# Redesigning an antibody against Immunity protein 51

The target was Immunity protein 51 from Actinomycetes, possibly a single domain of it: MDGVEVAEIAPGEYSLSLAAGTTDVDDVISELGHEPNGYFWEGIVELLVRSEAPTLEGRFSSDPEAGAFYATSTDRNALDDLAVLLHAVAADGHRLRRLVKFAEANGFEFDD

The starting antibody Fv, numbered sequentially along each chain, was: VH: EVQLQQSGAELVKPGASVKLSCTASGFTDNNYDVHWVKQRPEKGLEWIGRIYPSNGKTKYDPKFQDKATITADTSSNTAYLQLSSLTSEDTAVYYCAGTSTTGMDYWGQGTTLTVSS VL: DIQMTQSPASLSASVGETVTITCRASGNFLNHLAWYQQKQGKSPQLLVYNADILKDGVPSRFSGSGSGTQYSLKINSLQPEDFGSYYCQHDSFPYTTFGGGTKLEIK

Here is the predicted structure of the unmutated complex.
């Protein structure tokens, strides 16, 4: 898995993590004028929840950093579902490029 | 060469506030979190919080949430730590540190704050 | 709350010895653990990040290992410049925390 991991970090508490610089699409992100950091991936997660997985809304908390993206929840299934979505985007530069360009054309601003 | 330069030593009275600074140079971009770390004499390191200067987002250790305010000015590449309602417990060396990975790659030289009764 | 214990708190060793410092947690750090060296009167310096990645310029006698709830810093063939304090640090949940530190002294 291209850096997307889900683990129990305390009893009944789970974290999804994606370390910066660990995906096949990092070069595409840079070509698009963005930083492949946790703040960028927070934006991708927000877009995915809004457009593809509205059932994830409110089921996790994001905690981005320059070096990694984190999401935490007591609901492991929510994080597992999010991990599947993130893995798919992180493995497909064409999908990532289309998502970023569409979001920017519609006024979405990444915090990266 | 990347450097973090911190403001000079401070001697302040209890009850006052102080604002410490940390200026970055030698960076090619602003893709760093800036952390603030406290070290009291003969004690270990305590994380206070961080800021991502490019968007102003912060996070604090709950122990410092009512004591510390972290801000940044990207035009001057400077991060700030403001400490309020100072007591003798605030006497310490304060470090800024930068990270673009999961480790704090760059450290300032530290600023000594002395709160005198 | 994740509980984190760094051990030992202090350690005496001779030049040429091999030592190991450990950091244990009640939960998984997802390998987001770093090790720092602080010599007296100086700022901390990063040695290892992501559990086992050595920062450029750090001597190869230092190595990090571990996963999940237990991580170690190993120093092979101690040199005079290796004496000082060592800290582990994690940032995976809910906020960044340093271990209590290990003071490594010359025997």
């Amino acid at each position: 898995m291209d850096g997307v991991e889900v683990a129990e970090i305390a009893p009944g508490e789970y974290s999804l993590s994606l370390a910066a610089g660990t995906t096949d699409v990092d070069d595409v992100i840079s070509e698009l004028g963005h930083e492949p950091n946790g703040y960028f991936w927070e934006g991708i997660v927000e877009l995915l929840v809004r457009s593809e997985a509205p059932t994830l809304e409110g089921r996790f908390s994001s905690d981005p950093e320059a070096g990694a993206f984190y999401a935490t929840s007591t609901d492991r299934n929510a994080l597992d579902d999010l991990a599947v979505l993130l893995h798919a985007v992180a493995a497909d530069g064409h999908r990532l490029r289309r998502l970023v360009k569409f979001a920017e054309a519609n006024g979405f601003e990444f915090d990266d | 060469e990347v450097q973090l330069q911190q403001s000079g030593a401070e001697l302040v009275k209890p009850g006052a506030s102080v604002k410490l600074s940390c200026t970055a140079s030698g960076f090619t971009d602003n893709n760093y979190d800036v952390h603030w770390v406290k070290q009291r004499p003969e004690k270990g390191l305590e994380w206070i919080g961080r800021i991502y200067p490019s968007n102003g987002k912060t996070k604090y250790d709950p122990k410092f949430q009512d004591k510390a305010t972290i801000t940044a000015d990207t035009s001057s590449n400077t991060a700030y730590l403001q400490l309020s309602s100072l007591t003798s417990e605030d006497t310490a060396v304060y470090y800024c540190a930068g990270t673009s990975t999961t480790g704090m790659d760059y450290w300032g030289q530290g600023t000594t704050l002395t709160v005198s009764s | 709350d994740i509980q984190m214990t760094q051990s030992p708190a202090s350690l005496s060793a001779s030049v040429g010895e091999t030592v190991t410092i450990t950091c244990r947690a009640s939960g998984n750090f997802l390998n987001h653990l770093a090790w720092y060296q602080q010599k007296q009167g100086k700022s901390p310096q990063l040695l290892v990040y992501n559990a086992d990645i050595l920062k450029d310029g750090v001597p190869s006698r230092f190595s990090g290992s571990g996963s999940g709830t237990q991580y170690s810093l190993k120093i092979n063939s101690l040199q005079p410049e290796d004496f000082g304090s060592y800290y582990c640090q994690h940032d995976s949940f809910p906020y960044t925390t340093f271990g209590g530190g290990t003071k490594l002294e010359i025997k």

All structures and outcomes here came from computation, not experiment.

## Design 1

Heavy-chain Lys57Arg with light-chain Ser92Gly ranked higher than the start and became the template. In CDR-H2, arginine kept lysine's packing on target Tyr39 and its salt bridges to Glu42 and Asp111. Glycine, like serine, only grazed target Tyr70, while light-chain His32 gained a hydrogen bond to target Ser17. Arginine's broader charged group may suit two acidic partners, but either change could have been responsible.

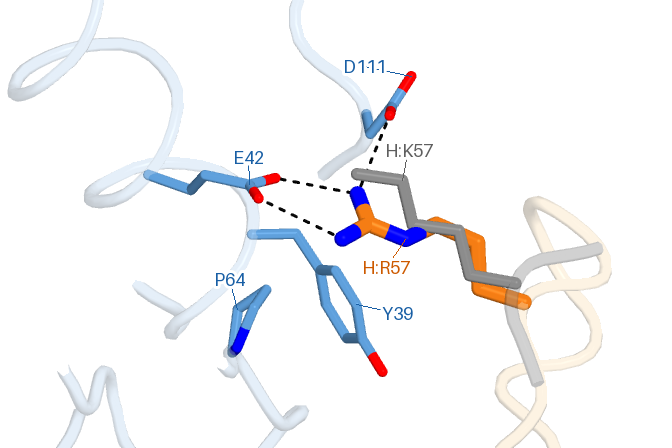
Heavy-chain Lys57Arg with target Tyr39, Glu42 and Asp111, showing the old side chain in gray, the new in orange and target residues in blue. These views use one predicted model apiece and draw its polar contacts as dashes; some don't hold up in repeat predictions, and the text doesn't count them.

## Design 2

Pairing heavy-chain Tyr52Arg with light-chain Leu30Asp sent the design far below the template. Tyr52 had hydrogen-bonded to target Asn37 and packed against Tyr39, Ala66 and Asp112, while Leu30 had rested on target Ala7 and Ser15. No reliable complex emerged, perhaps because charged groups replaced two packing surfaces.

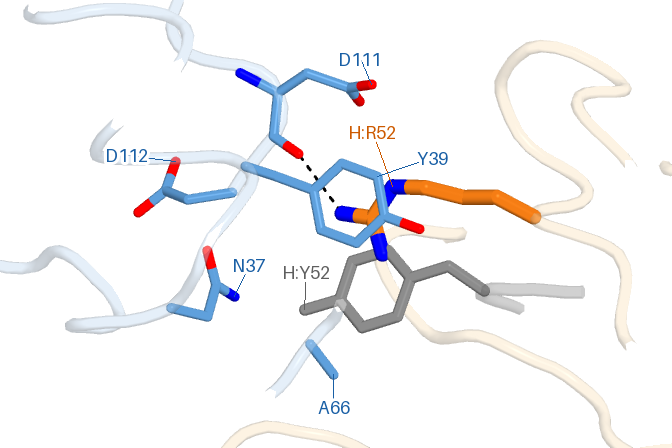
Heavy-chain Tyr52Arg with target Asn37, Tyr39, Ala66 and Asp112.

## Design 3

Heavy-chain Asn31Tyr and light-chain Gly92Leu ranked lower. Asn31, in CDR-H1, had hydrogen-bonded to target Glu35 and Asn37, whereas tyrosine merely packed on Glu35. Leucine added packing on target Ile9 and Tyr70, but heavy-chain Arg50 lost its salt bridge to target Glu65. The extra bulk apparently did not repay the lost polar contacts.

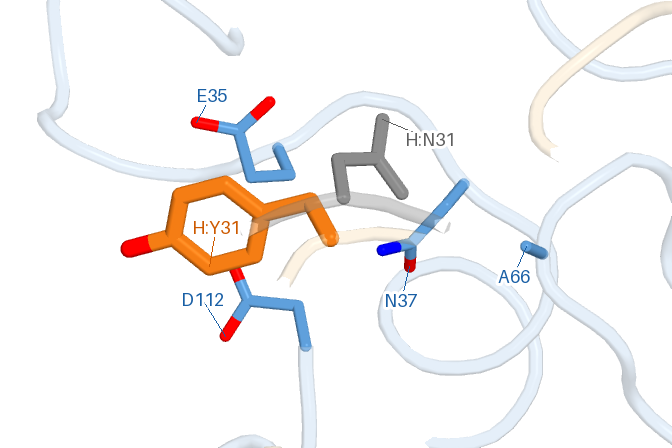
Heavy-chain Asn31Tyr with target Glu35 and Asn37.

## Design 4

With heavy-chain Arg50Phe and Thr102Ile, the ranking held about level, and the template stayed. Phenylalanine still packed on target Glu65 but gave up arginine's salt bridges to Asp63 and Glu65 and its hydrogen bond to the Pro64 backbone. Heavy-chain Lys59 formed a new salt bridge to target Glu65, possibly compensating. Position 102, in CDR-H3, stayed peripheral.

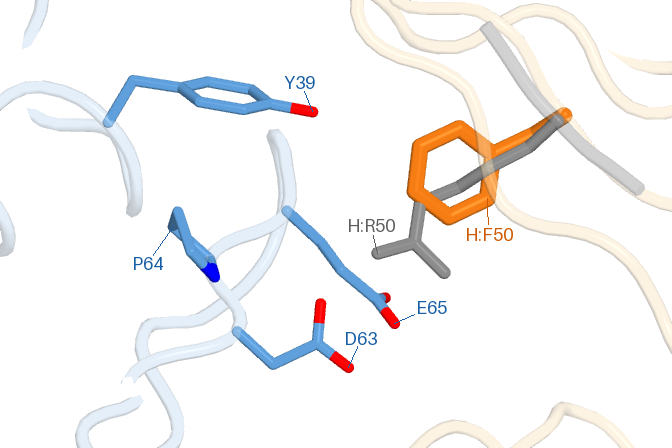
Heavy-chain Arg50Phe with target Asp63, Pro64 and Glu65.

## Design 5

Heavy-chain Ser100Val plus light-chain His32Phe also ranked about the same and was not kept. Valine, like serine, only brushed target Ala66 and Gly67. In CDR-L1, phenylalanine lost histidine's hydrogen bonds to target Ser17 and Tyr70, but packed on both and reached Ala19. Those hydrogen bonds therefore seemed dispensable.

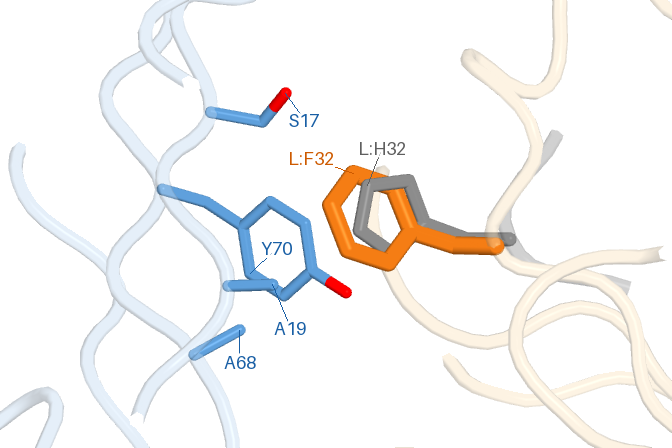
Light-chain His32Phe with target Ser17, Ala19 and Tyr70.

## Design 6

Heavy-chain Arg50Lys combined with light-chain His32Trp ranked far lower. Lysine kept the salt bridge to target Glu65 but lost the links to Asp63 and Pro64. Tryptophan packed on target Ser17, Ala19 and Tyr70 without histidine's hydrogen bonds. Phenylalanine had been tolerated at each position with similar losses, so these contacts did not explain the drop. The larger ring may have shifted the fit, since heavy-chain Asn31 also lost target Glu35.

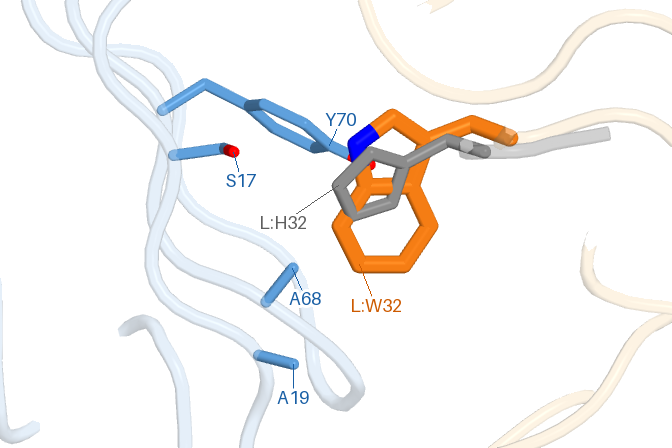
Light-chain His32Trp with target Ser17, Ala19 and Tyr70.

## Design 7

Two conservative heavy-chain changes, Asp29Glu and Ser100Thr, left the ranking essentially unchanged and were dropped. Glutamate preserved the like-charge pairing with target Glu35, and threonine remained at the fringe of target Ala66 and Gly67.

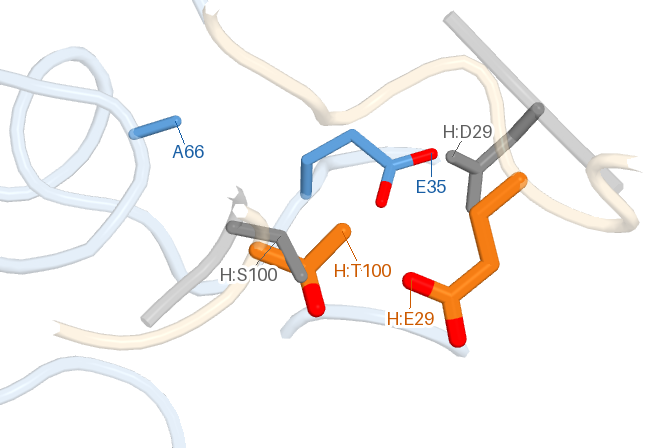
Heavy-chain Ser100Thr and Asp29Glu with target Glu35 and Ala66.

## Design 8

Heavy-chain Asp33Tyr and Asn55His ranked much lower, with no trustworthy binding pose. Despite sitting near the like-charged target Glu65, Asp33 had hydrogen-bonded to Tyr39 and the Ala66 backbone. Asn55 had hydrogen-bonded to the backbone of target Asp111. Rings may have fitted poorly where short polar side chains had reached the target's main chain.

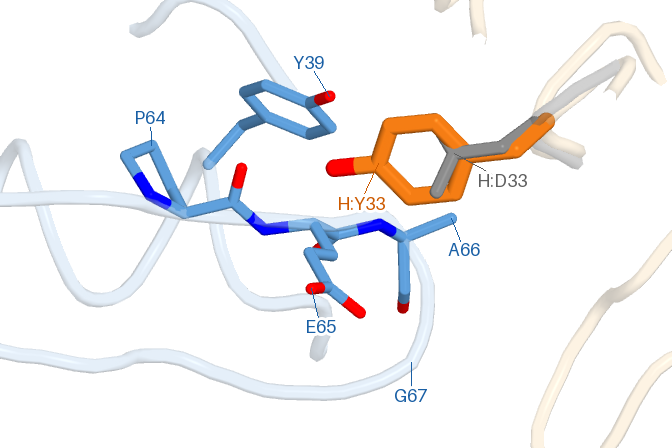
Heavy-chain Asp33Tyr, laid onto the template's pose, with target Tyr39, Glu65 and Ala66.

## Design 9

Light-chain Leu30Val and Pro94Phe ranked higher, giving a new template. Valine kept leucine's packing on target Ala7 but let go of Ser15. In CDR-L3, proline had scarcely reached target Asp63, whereas phenylalanine packed on Ile9. Light-chain Asn28 also gained a hydrogen bond to the backbone of target Glu8. Better coverage of this strand plausibly outweighed hydrogen bonds lost elsewhere, though neither change was tested alone.

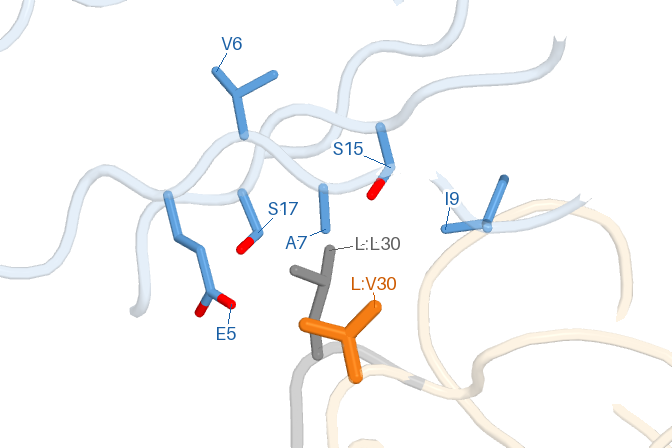
Light-chain Leu30Val with target Ala7, Ile9 and Ser15.

## Design 10

After heavy-chain Tyr32Asp and Thr101Asn, the design ranked far lower and could not be placed reliably on the target. Tyr32 had only skimmed target Ala66, and Thr101 target Ala20 and Gly67, so lost contacts explained little. The changes may have disturbed the antibody's loops, or added an unwelcome negative charge near an acidic surface.

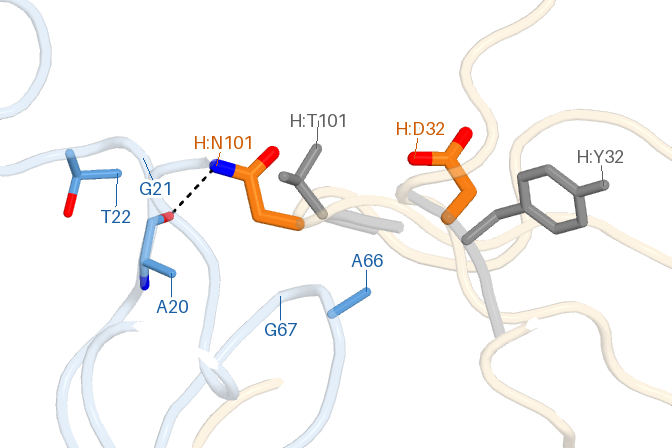
Heavy-chain Thr101Asn and Tyr32Asp with target Ala20, Ala66 and Gly67.

## Design 11

Heavy-chain Asp33Arg with Arg50Tyr fell far down the ranking, again without a dependable pose. The changes removed Asp33's hydrogen bonds to target Tyr39 and Ala66, along with Arg50's hold on target Asp63 to Glu65. Because an aromatic ring had been tolerated at position 50, Asp33Arg was the likelier cause. Its charge suited target Glu65, but its length may not have suited the site.

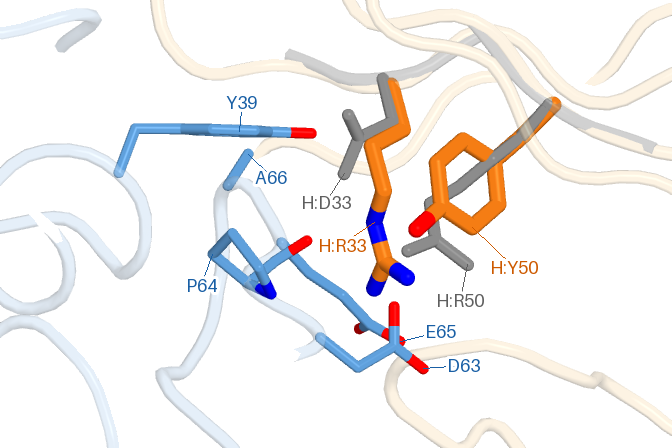
Heavy-chain Arg50Tyr and Asp33Arg, laid onto the template's pose, with target Tyr39, Asp63, Glu65 and Ala66.

## Design 12

Light-chain Asn28Gly and Gly92Pro ranked below the template. Glycine kept the backbone hydrogen bond with target Ile9, but lost asparagine's packing there and its bond to the Glu8 backbone. Proline made no lasting target contact, and light-chain Val30 slipped off target Ala7. A looser hold on the strand, or a stiffer CDR-L3, could account for the decline.

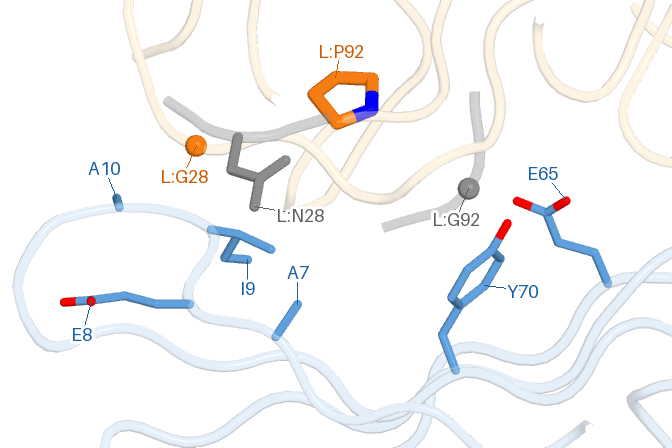
Light-chain Asn28Gly and Gly92Pro with target Glu8, Ile9 and Tyr70.

## Design 13

Heavy-chain Arg57Lys, a reversion, together with light-chain Gly27Asn ranked far lower. Lysine kept both salt bridges to target Glu42 and Asp111, and asparagine only grazed target Ile9, Ala10 and Glu13. Heavy-chain Tyr52 lost its hydrogen bond to the backbone of target Asp112, but that hardly explained so large a fall. Replacing glycine may have strained CDR-L1.

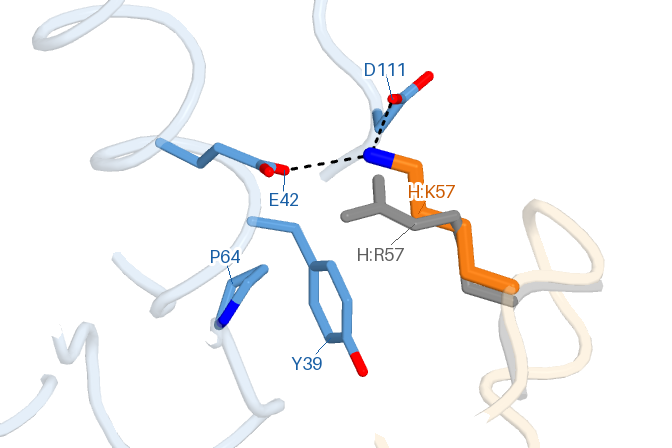
Heavy-chain Arg57Lys with target Tyr39, Glu42 and Asp111.

## Design 14

Heavy-chain Tyr52Asn and Asn55Lys ranked far beneath the template and yielded no credible complex. Tyr52 had bridged target Asn37, Tyr39, Ala66 and Asp112, a span asparagine probably could not cover. Lysine offered a favorable charge near target Asp111, but replaced a side chain that had hydrogen-bonded to its backbone.

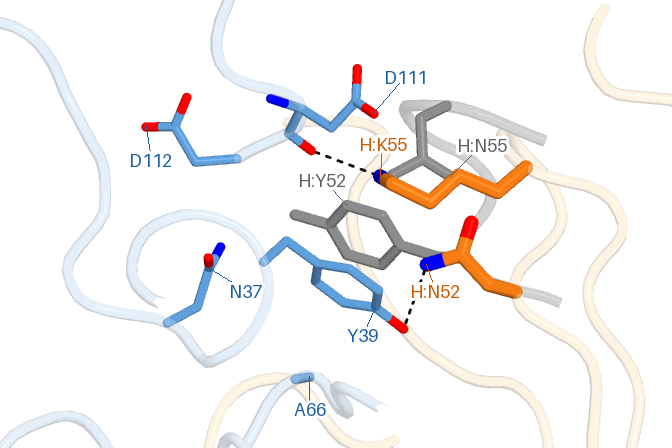
Heavy-chain Tyr52Asn and Asn55Lys with target Asn37, Tyr39, Asp111 and Asp112.

## Design 15

Light-chain Asp91His and Thr96Lys ranked higher and were kept. Neither old CDR-L3 residue had held a steady target contact in the template. Lysine now formed a salt bridge with target Glu65, while histidine lightly touched Glu65 and Tyr70. Light-chain Phe94 gained a backbone hydrogen bond to target Asp63, though light-chain His32 lost its bond to Tyr70. Removing an acid and adding a base probably suited this acidic patch.

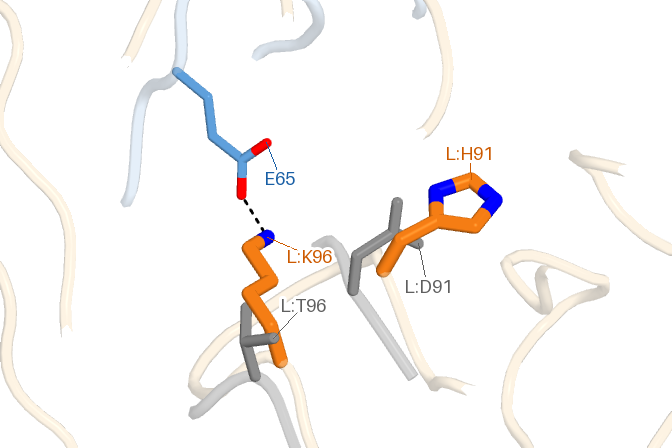
Light-chain Asp91His and Thr96Lys with target Glu65.

## What the target wants

Design 15 was the best overall, ranking far above the start with a confidently predicted interface. It carried heavy-chain Lys57Arg and light-chain Leu30Val, Asp91His, Ser92Gly, Pro94Phe and Thr96Lys.

Its sequence was: VH: EVQLQQSGAELVKPGASVKLSCTASGFTDNNYDVHWVKQRPEKGLEWIGRIYPSNGRTKYDPKFQDKATITADTSSNTAYLQLSSLTSEDTAVYYCAGTSTTGMDYWGQGTTLTVSS VL: DIQMTQSPASLSASVGETVTITCRASGNFVNHLAWYQQKQGKSPQLLVYNADILKDGVPSRFSGSGSGTQYSLKINSLQPEDFGSYYCQHHGFFYKTFGGGTKLEIK

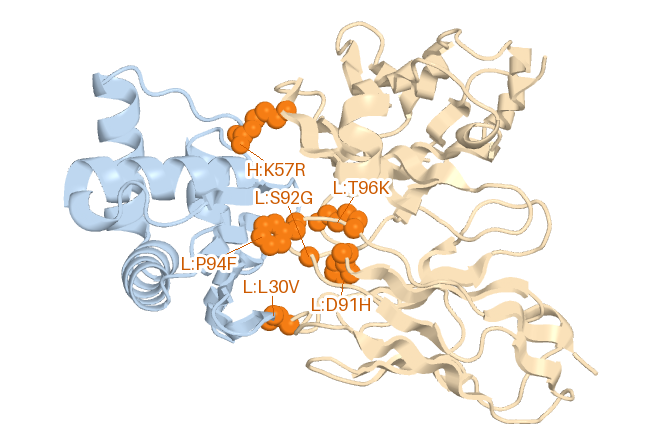
The final complex, with the target in pale blue, the antibody in pale orange and side chains differing from the start as orange spheres.

Since changes came in pairs, individual preferences remained inferences. The predictions favored positive charges facing the target's acids: heavy-chain Arg57 at Glu42 and Asp111, heavy-chain Arg50 and Lys59 at Asp63, and light-chain Lys96 at Glu65. Heavy-chain position 50 also tolerated phenylalanine.

Around target Asn37, Tyr39, Ala66, Asp111 and Asp112, they favored the aromatic heavy-chain Tyr52 flanked by short hydrogen-bonding side chains: Asn31, Asp33 and Asn55. Along the target's strands, they favored hydrophobic light-chain Val30 on Ala7 and Phe93 and Phe94 on Ile9, with Asn28 bonding to the backbone and a modest ring at position 32 against Tyr70.

The predictions argued against replacing heavy-chain Tyr52, enlarging heavy-chain Asp33 or Asn55, or giving up light-chain Gly27 or Gly92. Designs that introduced aspartate at light-chain position 30 or heavy-chain position 32 also ranked far lower. Even on this acidic target, added positive charge was favored only when the existing packing and hydrogen bonds largely survived.